The target is a 2EXR domain-containing protein from Leotiomycetes.

Target sequence: MFTVFPNLPSELRIKIWQQACYPRTVTLTYTSSTSSFTSSTPPPTLLSVTHESRDEALRIYTLSFGTTSQSPRTYFNPLLDTLYLPRHQEMGYDETLRDFRQLVQDPTGLLNQVRYVAIDHVNVDVKRPWESYNKAVFLRSFKHLDEIALILNADGTGAGDISPLSPTKTTQVKKASQGKLIFEELLIDPERLLKIWYYFRQSFMIEERVLEDVCRDSGREYEAFELPTVRILAKGFEDVAAANAFANGLKAGNHMQAALDMMRS

Starting nanobody, numbered sequentially along the chain: QVQLQESGGGLVQPGGSLRLSCAASGSIISNYRAGWYRQPPGKQREWVATIKPSGKTYYADSVKGRFAISRDNAKNTVYLQMNDLKPEDTAVYYCNAPDRNRESWGQGTQVTVSS

The two are predicted to dock like this:
């Protein structure tokens, strides 16, 4: 945006626009009364800077997540963006998550390109019936995932056996609903991270076996699903995340990294 | 950051074959999920094929069975073998290898299939 920018060769200007397309977390919510997906995530800023930046952004971001009832309205970059579907506070992950693939109109095959998906971790003591099944079916909507992020609730709601840092995080989490959503490494015992990872993997394998049995009994072909790398991250906002990342670097770096490396393999 | 350069495009008759190359520098390409995209005249860029670090490959339905993505680690190069080419395969072909935080694209190579 400097006085020399307009004088650059167009190829260099295009590369600058491409570098400005940072990874985003795109939060997607389904509303049954309108049979539509919407997002509270702002559209990419490049769409409104210049004509040139908009043209480049439209090559990168695709309007996505339409239904038979509503045109697609959410810009998404399947190469870098993380698709996040938050858990309903009271109803958990219900049948709308299970039915995601049927609800989304995907004429361009975007779901096959999605690399990163995030879903909330659900503690055993608050898990609702069929919630693990609904998650497993939902994840099968994406054939080529590189990563699944399990999101721990920083204020402790729904996260049960994960204690985030101090009680002061509860206050900041309330304010953080106003900030930019980010997902950060947690300052917690690596043994707790491995336990969460293990229970997720075991729950997923159980649900895949159920799906295989259903397919066999109905004469449908079962396609195995390759579980990608699973990361465990905290939902937070910039102020809380910075404090946590700094504290993590001072206290738990080696043990935290070893646990994370094990979960990635 | 990896730097990418495509080559191997050209003019070919329907039913013919071409092999596109994507030479990487600045990083080892086998550490990346690498892919091929294409932009037909007047259309949006569309996904063609992907190869993961594990070596697993994936293809768009429109090219499955005709195209093959591969990698030569010694040459730090990704390939797209295109067989049984059709006029609708006419496009500028782009190689990419985005990491978690950044897109990395080549400059493109023109493939024209004339009837």
């Amino acid at each position: 945006m400097f006085t020399v920018f307009p004088n650059l060769p167009s190829e260099l200007r295009i590369k600058i626009w491409q570098q400005a397309c940072y990874p985003r977390t795109v939060t997607l919510t389904y509303t049954s009364s309108t049979s539509s997906f919407t997002s509270s995530t702002p559209p990419p800023t490049l769409l409104s800077v210049t004509h040139e930046s908009r043209d480049e952004a439209l090559r990168i971001y695709t309007l996505s997540f339409g239904t038979t009832s509503q045109s697609p309205r959410t810009y998404f970059n399947p190469l870098l963006d993380t698709l996040y579907l938050p858990r309903h506070q009271e109803m958990g992950y219900d049948e709308t998550l299970r039915d995601f693939r049927q609800l989304v109109q995907d004429p361009t095959g975007l779901l096959n390109q999605v690399r990163y998906v995030a879903i909330d971790h659900v503690n055993v003591d608050v898990k609702r019936p069929w919630e693990s099944y609904n998650k497993a079916v939902f994840l099968r909507s994406f054939k080529h995932l590189d990563e699944i992020a399990l999101i721990l609730n920083a204020d402790g709601t729904g996260a049960g056996d994960i204690s985030p840092l101090s009680p002061t995080k509860t206050t900041q989490v309330k304010k953080a609903s106003q900030g930019k959503l980010i997902f950060e490494e947690l300052l917690i015992d690596p043994e707790r991270l491995l336990k969460i990872w293990y229970y997720f993997r075991q729950s997923f394998m159980i649900e895949e076996r159920v799906l295989e049995d259903v397919c066999r009994d109905s004469g449908r072909e079962y396609e195995a699903f390759e579980l990608p790398t699973v990361r465990i991250l905290a939902k937070g906002f910039e102020d809380v995340a910075a404090a946590n990342a700094f504290a993590n670097g001072l206290k738990a770096g080696n043990h935290m990294q070893a646990a994370l490396d094990m979960m990635r393999s | 950051q990896v730097q990418l350069q495509e080559s191997g495009g050209g003019l070919v008759q329907p039913g013919g074959s071409l092999r596109l190359s994507c030479a990487a520098s600045g990083s080892i390409i086998s550490n990346y999920r690498a892919g091929w995209y294409r932009q037909p005249p007047g259309k949006q860029r569309e996904w063609v094929a992907t190869i993961k670090p594990s070596g697993k490959t994936y293809y768009a339905d429109s090219v499955k069975g005709r195209f093959a993505i591969s990698r030569d680690n010694a040459k730090n190069t990704v390939y797209l073998q295109m067989n049984d080419l059709k006029p609708e395969d006419t496009a500028v072909y782009y190689c990419n290898a985005p990491d978690r935080n950044r897109e990395s694209w080549g400059q493109g190579t023109q493939v024209t299939v004339s009837s």

All structures and binding effects described here are computed predictions, and none is a laboratory measurement.

The first mutant is Y58K + P98D + R102H. In the starting nanobody, Tyr58 of CDR2 rests against the target's His144. In CDR3, Pro98 sits on target Leu79, and Arg102 grazes target Gln19 and Leu80. The mutant comes out far behind in the prediction, with no reliable binding mode. Putting charges in place of two packing side chains may be costly, although the three mutations cannot be judged separately.

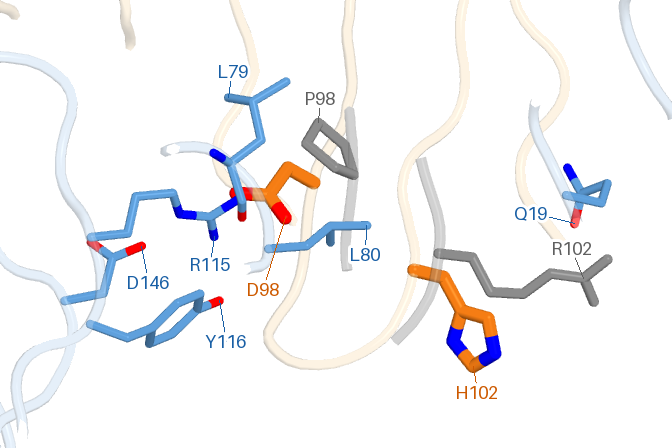
P98D and R102H overlaid on the starting pose near target Gln19, Leu79 and Leu80, with old side chains gray, new ones orange and target residues blue. Each close-up shows one of several predicted models, with close polar atoms joined by dashes; some don't hold up in repeat predictions, and the text doesn't count them.

Next is K52N + P98Y + N101F. Lys52 in CDR2 forms a salt bridge with target Asp146, Pro98 contacts target Leu79, and Asn101 in CDR3 brushes target Pro23 and Leu80. This combination is computed to be strongly unfavorable, and its placement on the target is uncertain. Losing the lysine's charge could be responsible, as could fitting two aromatic rings into CDR3.

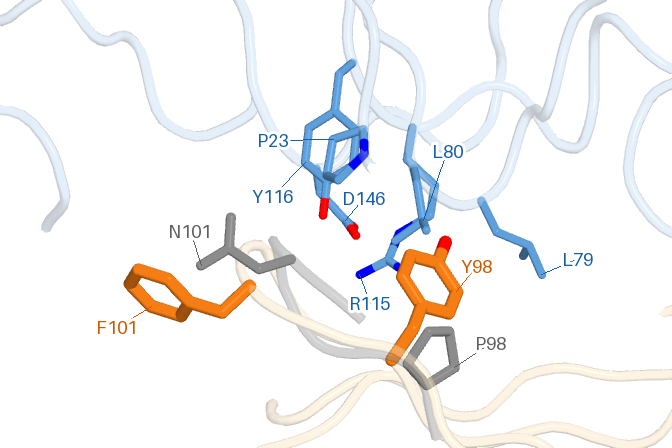
P98Y and N101F overlaid on the starting pose, with target Pro23, Leu79 and Leu80.

K56Y + D99T + N101S alters a CDR2 lysine that pairs with target Glu226, plus two CDR3 residues at the margin of the contact: Asp99 near target Leu80 and Tyr116, and Asn101 near target Pro23 and Leu80. It comes out ahead in the prediction and becomes the working design. Tyr56 gives up the salt bridge and lies against target His144, while the binder's Glu103 picks up target Leu79. Thr99 and Ser101 make only light contact. Aromatic packing on the histidine is a plausible source of the gain, but it is not tested alone.

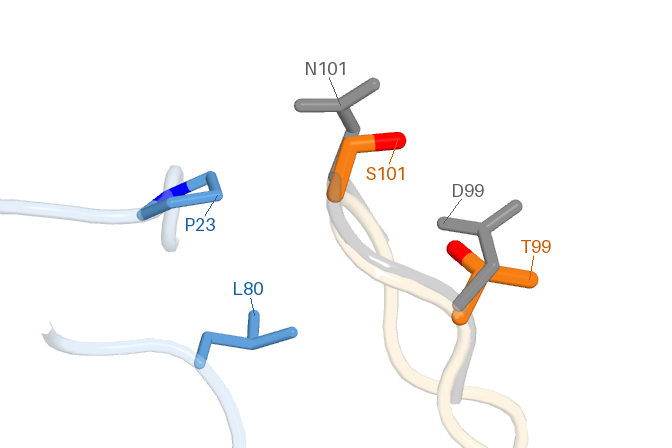
D99T and N101S beside target Pro23 and Leu80.

P98A replaces the proline that now leans on both Leu79 and Arg115 of the target. The prediction puts this mutant far behind and gives it no trustworthy pose. Alanine offers less surface and a more flexible backbone, which CDR3 apparently cannot accommodate in this particular sequence.

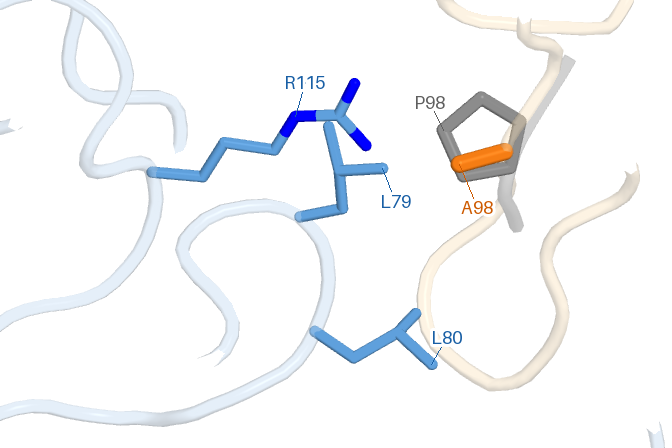
P98A with target Leu79, Leu80 and Arg115.

N96S + T99I + E103R lies entirely within CDR3. Asn96 skims target Leu79, and Thr99 is loosely beside target Leu79, Leu80, Arg115 and Tyr116. Glu103 hydrogen-bonds to target Asn77 and lies across both leucines. The set is computed to be very unfavorable, with no dependable complex. A long, charged arginine may suit the leucine patch poorly, though either of the other mutations could contribute.

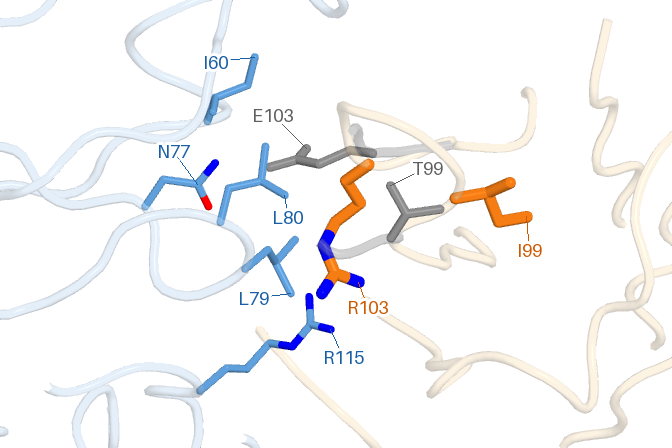
E103R and T99I overlaid on the working design's pose, with target Ile60, Asn77, Leu79, Leu80 and Arg115.

P98A + S101N removes the proline from target Leu79 and Arg115 and restores the original asparagine where Ser101 brushes target Pro23 and Leu80. It finishes well behind in the prediction. Ala98 is off the leucine and only just reaches Arg115, while Asn101 remains peripheral. The binder's Lys52 regains a salt bridge to target Asp146, but its Gln39 loses a hydrogen bond to target Arg59. Asparagine at 101 evidently does not make up for the missing proline.

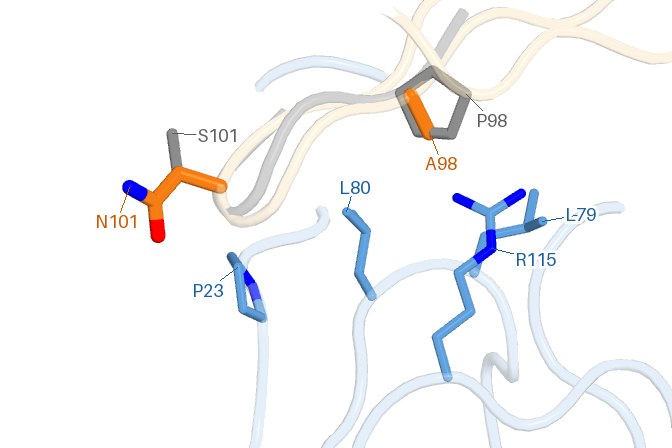
P98A and S101N near target Pro23, Leu79, Leu80 and Arg115.

T99D returns the starting aspartate to a position where threonine has only glancing contact with target Leu79, Leu80, Arg115 and Tyr116. Here the mutation is computed to be highly unfavorable, and the nanobody has no well-defined position on the target. Such light contacts do not explain so large an effect, which may instead involve the shape of the loop.

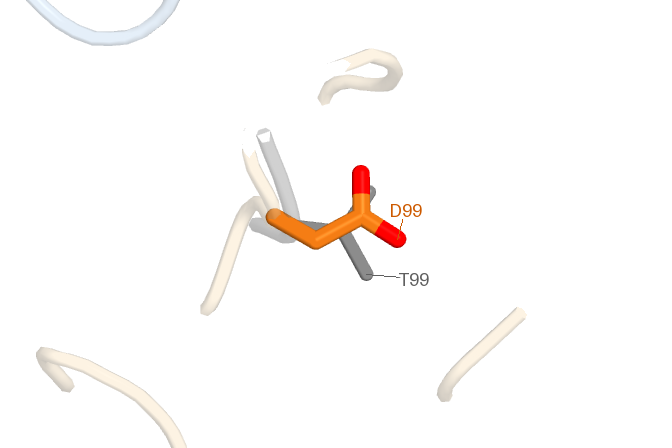
T99D, with no target residue near enough to be drawn.

Y58F + P98A takes the hydroxyl off the ring resting on target His144 and shrinks the residue against target Leu79 and Arg115. The pair comes out ahead in the prediction, and both mutations enter the working design. Phe58 stays on His144, and Ala98 contacts Leu79. The binder's Lys52 gains a hydrogen bond to the His144 backbone and a salt bridge to target Asp146, although its Tyr37 and Glu103 leave Leu79.

Since P98A alone fares badly in the same background, Y58F is what makes the difference. Removing the hydroxyl may let CDR2 settle more snugly around the histidine. Whether the alanine adds anything remains unknown.

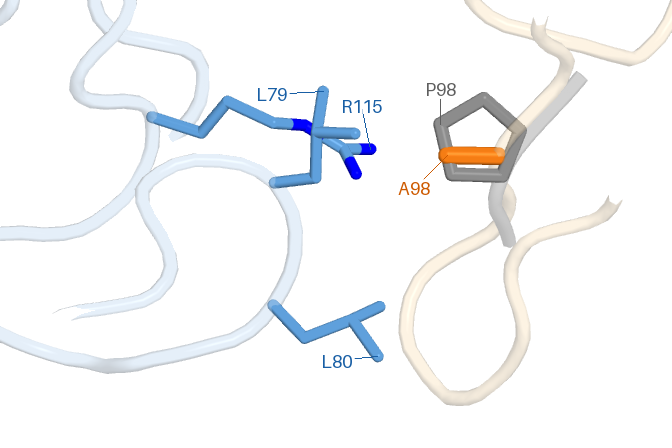
P98A alongside target Leu79, Leu80 and Arg115.

R100Q neutralizes a CDR3 arginine that lies on target Tyr116 and forms a salt bridge with target Glu147, close to the like charge of target Arg231. The mutant falls far behind in the prediction, which finds no convincing pose. Glutamine is shorter and cannot form the ion pair. The arginine's packing and attraction to Glu147 therefore seem to outweigh any repulsion from Arg231.

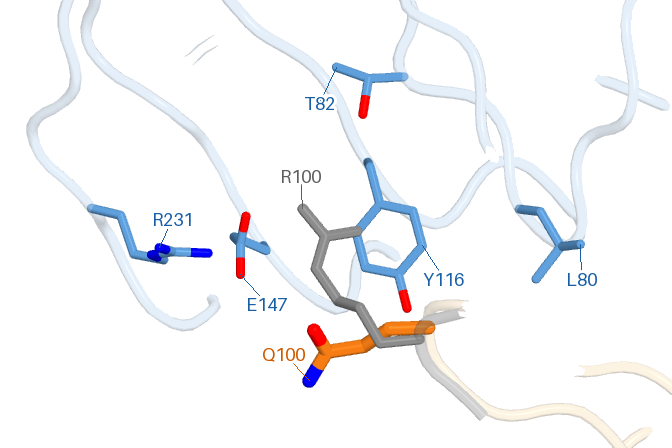
R100Q overlaid on the working design's pose, with target Tyr116, Glu147 and Arg231.

In K52H + N96Y, the lysine being replaced lies against target His144, hydrogen-bonds to the backbone of His144 and Leu145, and pairs with Asp146. Asn96 only grazes target Leu79. The result is computed to be strongly unfavorable, with no reliable docking arrangement. Histidine is shorter and mostly neutral, so it probably cannot reproduce the lysine's interactions, though the added tyrosine may share the blame.

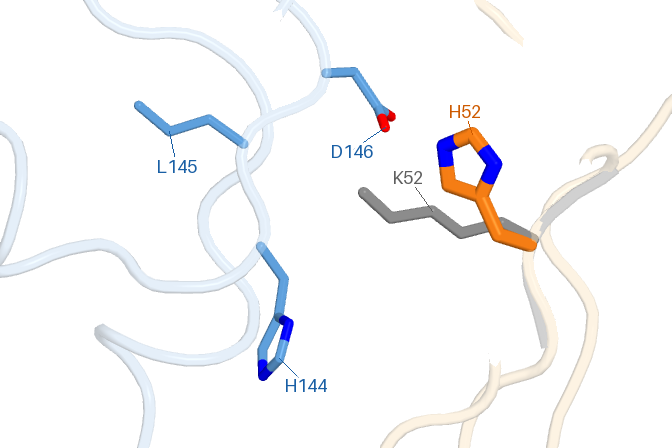
K52H overlaid on the working design's pose, with target His144, Leu145 and Asp146.

R33N is in CDR1. Arg33 forms a salt bridge with target Asp146, hydrogen-bonds to the target's His144 backbone, and lies along target Arg115 despite their matching charges. Asparagine comes out far behind in the prediction, and the binding mode becomes uncertain. It likely lacks both the reach and the charge needed here. As at position 100, removing an arginine from beside a like charge brings no net benefit.

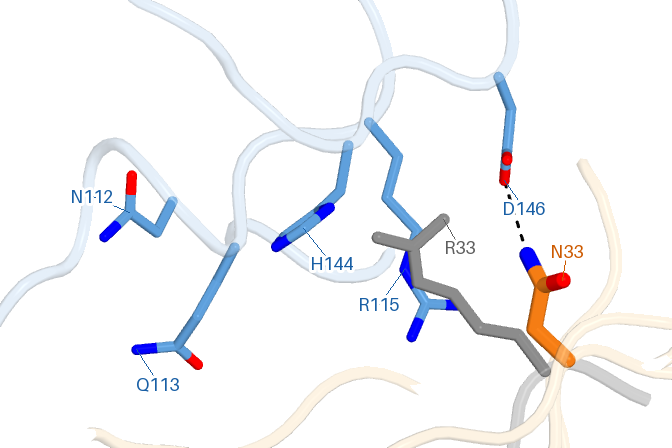
R33N near target Arg115, His144 and Asp146.

E103P replaces the glutamate that hydrogen-bonds to target Asn77 and rests on target Leu80. It is computed to be very unfavorable. Pro103 contacts both Leu79 and Leu80, and the binder's Trp105 also reaches Leu79, but the Asn77 bond is gone and the binder's Lys52 loses its bond to the target's His144 backbone. Proline's constrained backbone may distort the end of CDR3 enough to cancel the extra packing.

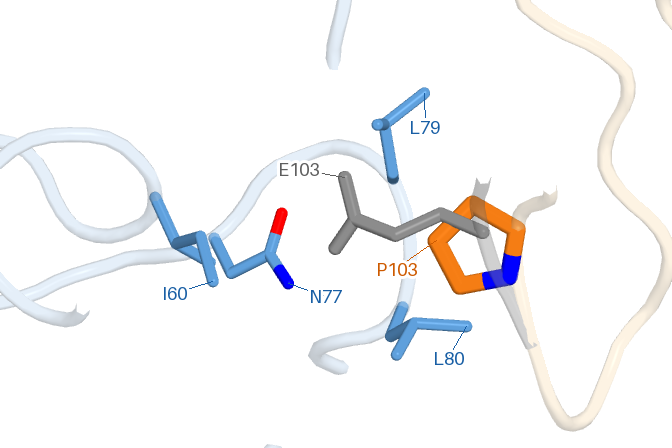
E103P with target Ile60, Asn77, Leu79 and Leu80.

T99D is tried again, now alongside Phe58 and Ala98, with Thr99 hydrogen-bonding through its backbone to target Arg115. This time it comes out ahead in the prediction and joins the working design. Asp99 keeps the backbone bond, and the framework's Arg45 gains a hydrogen bond to the backbone of target Arg59. A negative charge near Arg115 may help, although no salt bridge appears. The opposite outcome with Tyr58 and Pro98 suggests that the preference at 99 depends on the rest of the binder, perhaps through loop geometry.

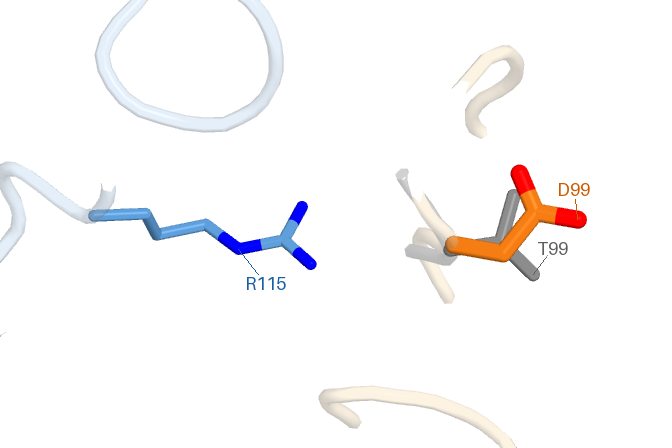
T99D next to target Arg115.

E103A trims the glutamate that contacts target Asn77 and Leu80 down to a methyl group. The mutation is computed to be favorable and is carried forward. Ala103 sits on both target leucines, the binder's Asn96 and Ala98 pack against Leu79, and its Trp105 meets target Gln18. The Asn77 bond is lost, as are hydrogen bonds from the binder's Tyr37 to target Gln113 and from its Arg45 to target Arg59.

A small nonpolar residue probably lets CDR3 close over the leucines without burying a charge. Proline reaches the same leucines and also loses the Asn77 bond, so its poor showing more likely reflects its backbone.

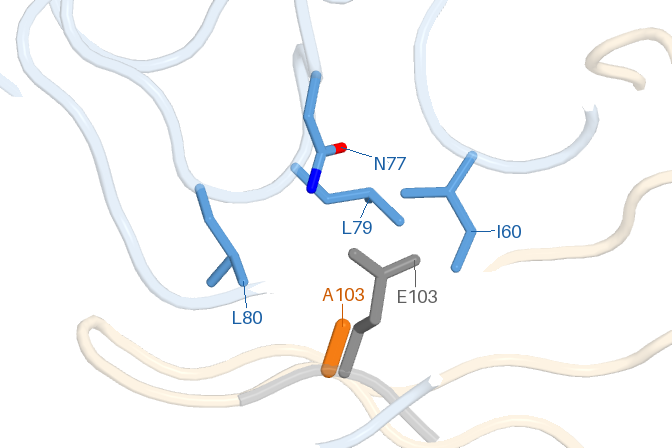
E103A with target Ile60, Asn77, Leu79 and Leu80.

N96Y + S101R + S104K enlarges three CDR3 residues. Asn96 rests on target Leu79, Ser101 is loosely near target Pro23 and Leu80, and Ser104 just reaches target Gln19. The mutant comes out behind in the prediction. Tyr96 stays on Leu79, Arg101 remains peripheral and Lys104 lies against Gln19, but the binder's Ala98 loses its contact with Leu79. The tyrosine may crowd the alanine away, though the added positive charges could also matter.

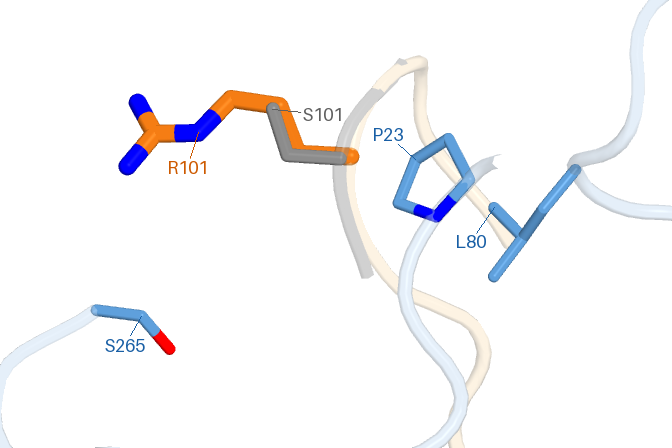
S101R near target Pro23, Leu80 and Ser265.

S101T adds a methyl group to the serine that brushes target Pro23 and Leu80. The prediction is essentially unchanged, so the working design keeps serine. Threonine makes the same faint contacts, suggesting that the extra methyl has little to pack against.

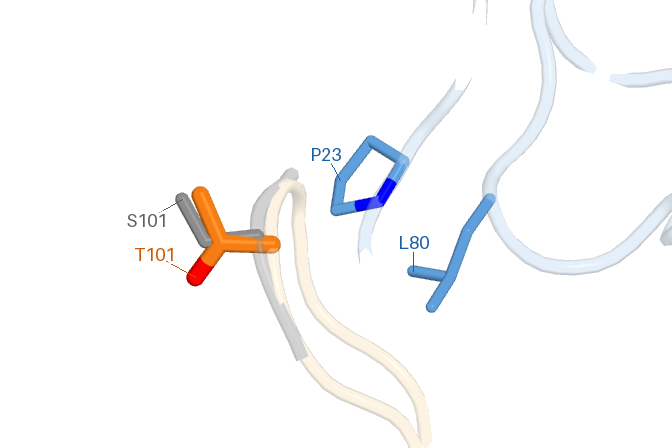
S101T beside target Pro23 and Leu80.

D99Y + S101D replaces the aspartate whose backbone bonds to target Arg115 and the serine near target Pro23 and Leu80. The pair is computed to be strongly unfavorable. Tyr99 loses the backbone bond and hardly contacts Arg115, while Asp101 presses against Pro23. The binder's Arg100 trades its packing on target Tyr116 for a backbone hydrogen bond, and its Tyr37 bonds to target Gln113, but Lys52 loses its salt bridge to target Asp146. Either mutation may shift the nanobody enough to disturb both loops.

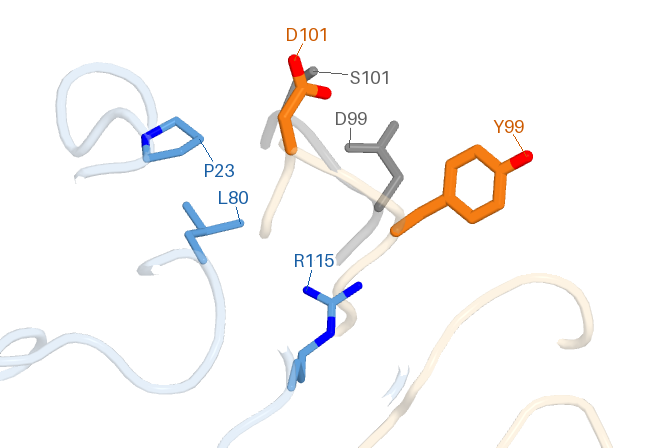
S101D and D99Y with target Pro23, Leu80 and Arg115.

The best design overall is the working design reached with E103A. It carries K56Y + Y58F + P98A + N101S + E103A, with position 99 back at its original aspartate. It comes out far ahead of the start in the prediction, and its interface is modelled with confidence.

Final sequence: QVQLQESGGGLVQPGGSLRLSCAASGSIISNYRAGWYRQPPGKQREWVATIKPSGYTFYADSVKGRFAISRDNAKNTVYLQMNDLKPEDTAVYYCNAADRSRASWGQGTQVTVSS

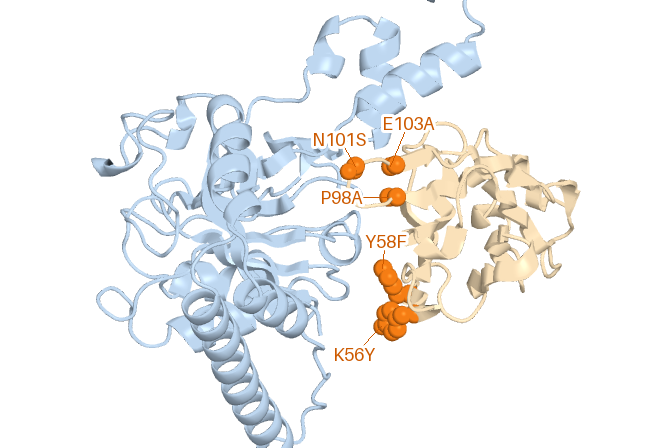
The final complex, with the target pale blue, the binder pale orange and side chains that differ from the start as orange spheres.

For this target, the predictions favor long, positively charged side chains aimed at its acidic residues: Arg33 and Lys52 at Asp146 and the neighboring backbone, and Arg100 at Glu147 and Tyr116. Each arginine is supported by a single mutation, while the evidence for Lys52 comes from combinations. The target's His144 suits aromatic neighbors at binder positions 56 and 58, with phenylalanine preferred at 58 when 98 is alanine.

Over target Leu79 and Leu80, the predictions favor compact residues, most clearly Ala103, accompanied by Asn96 and Ala98. The framework completes the interface, with Trp105 on target Gln18 and Leu79 and Trp47 on target Gln113. Asp99 is preferred beside target Arg115 once Phe58 and Ala98 are present, and position 101 accepts either serine or threonine.

The changes to avoid, on these predictions, are neutralizing the basic anchors, putting proline at 103, and loading CDR3 with several bulky or charged replacements at once. Mutations at 98 and 99 need rechecking in each new background, because the same substitution can be computed as favorable in one and strongly unfavorable in another.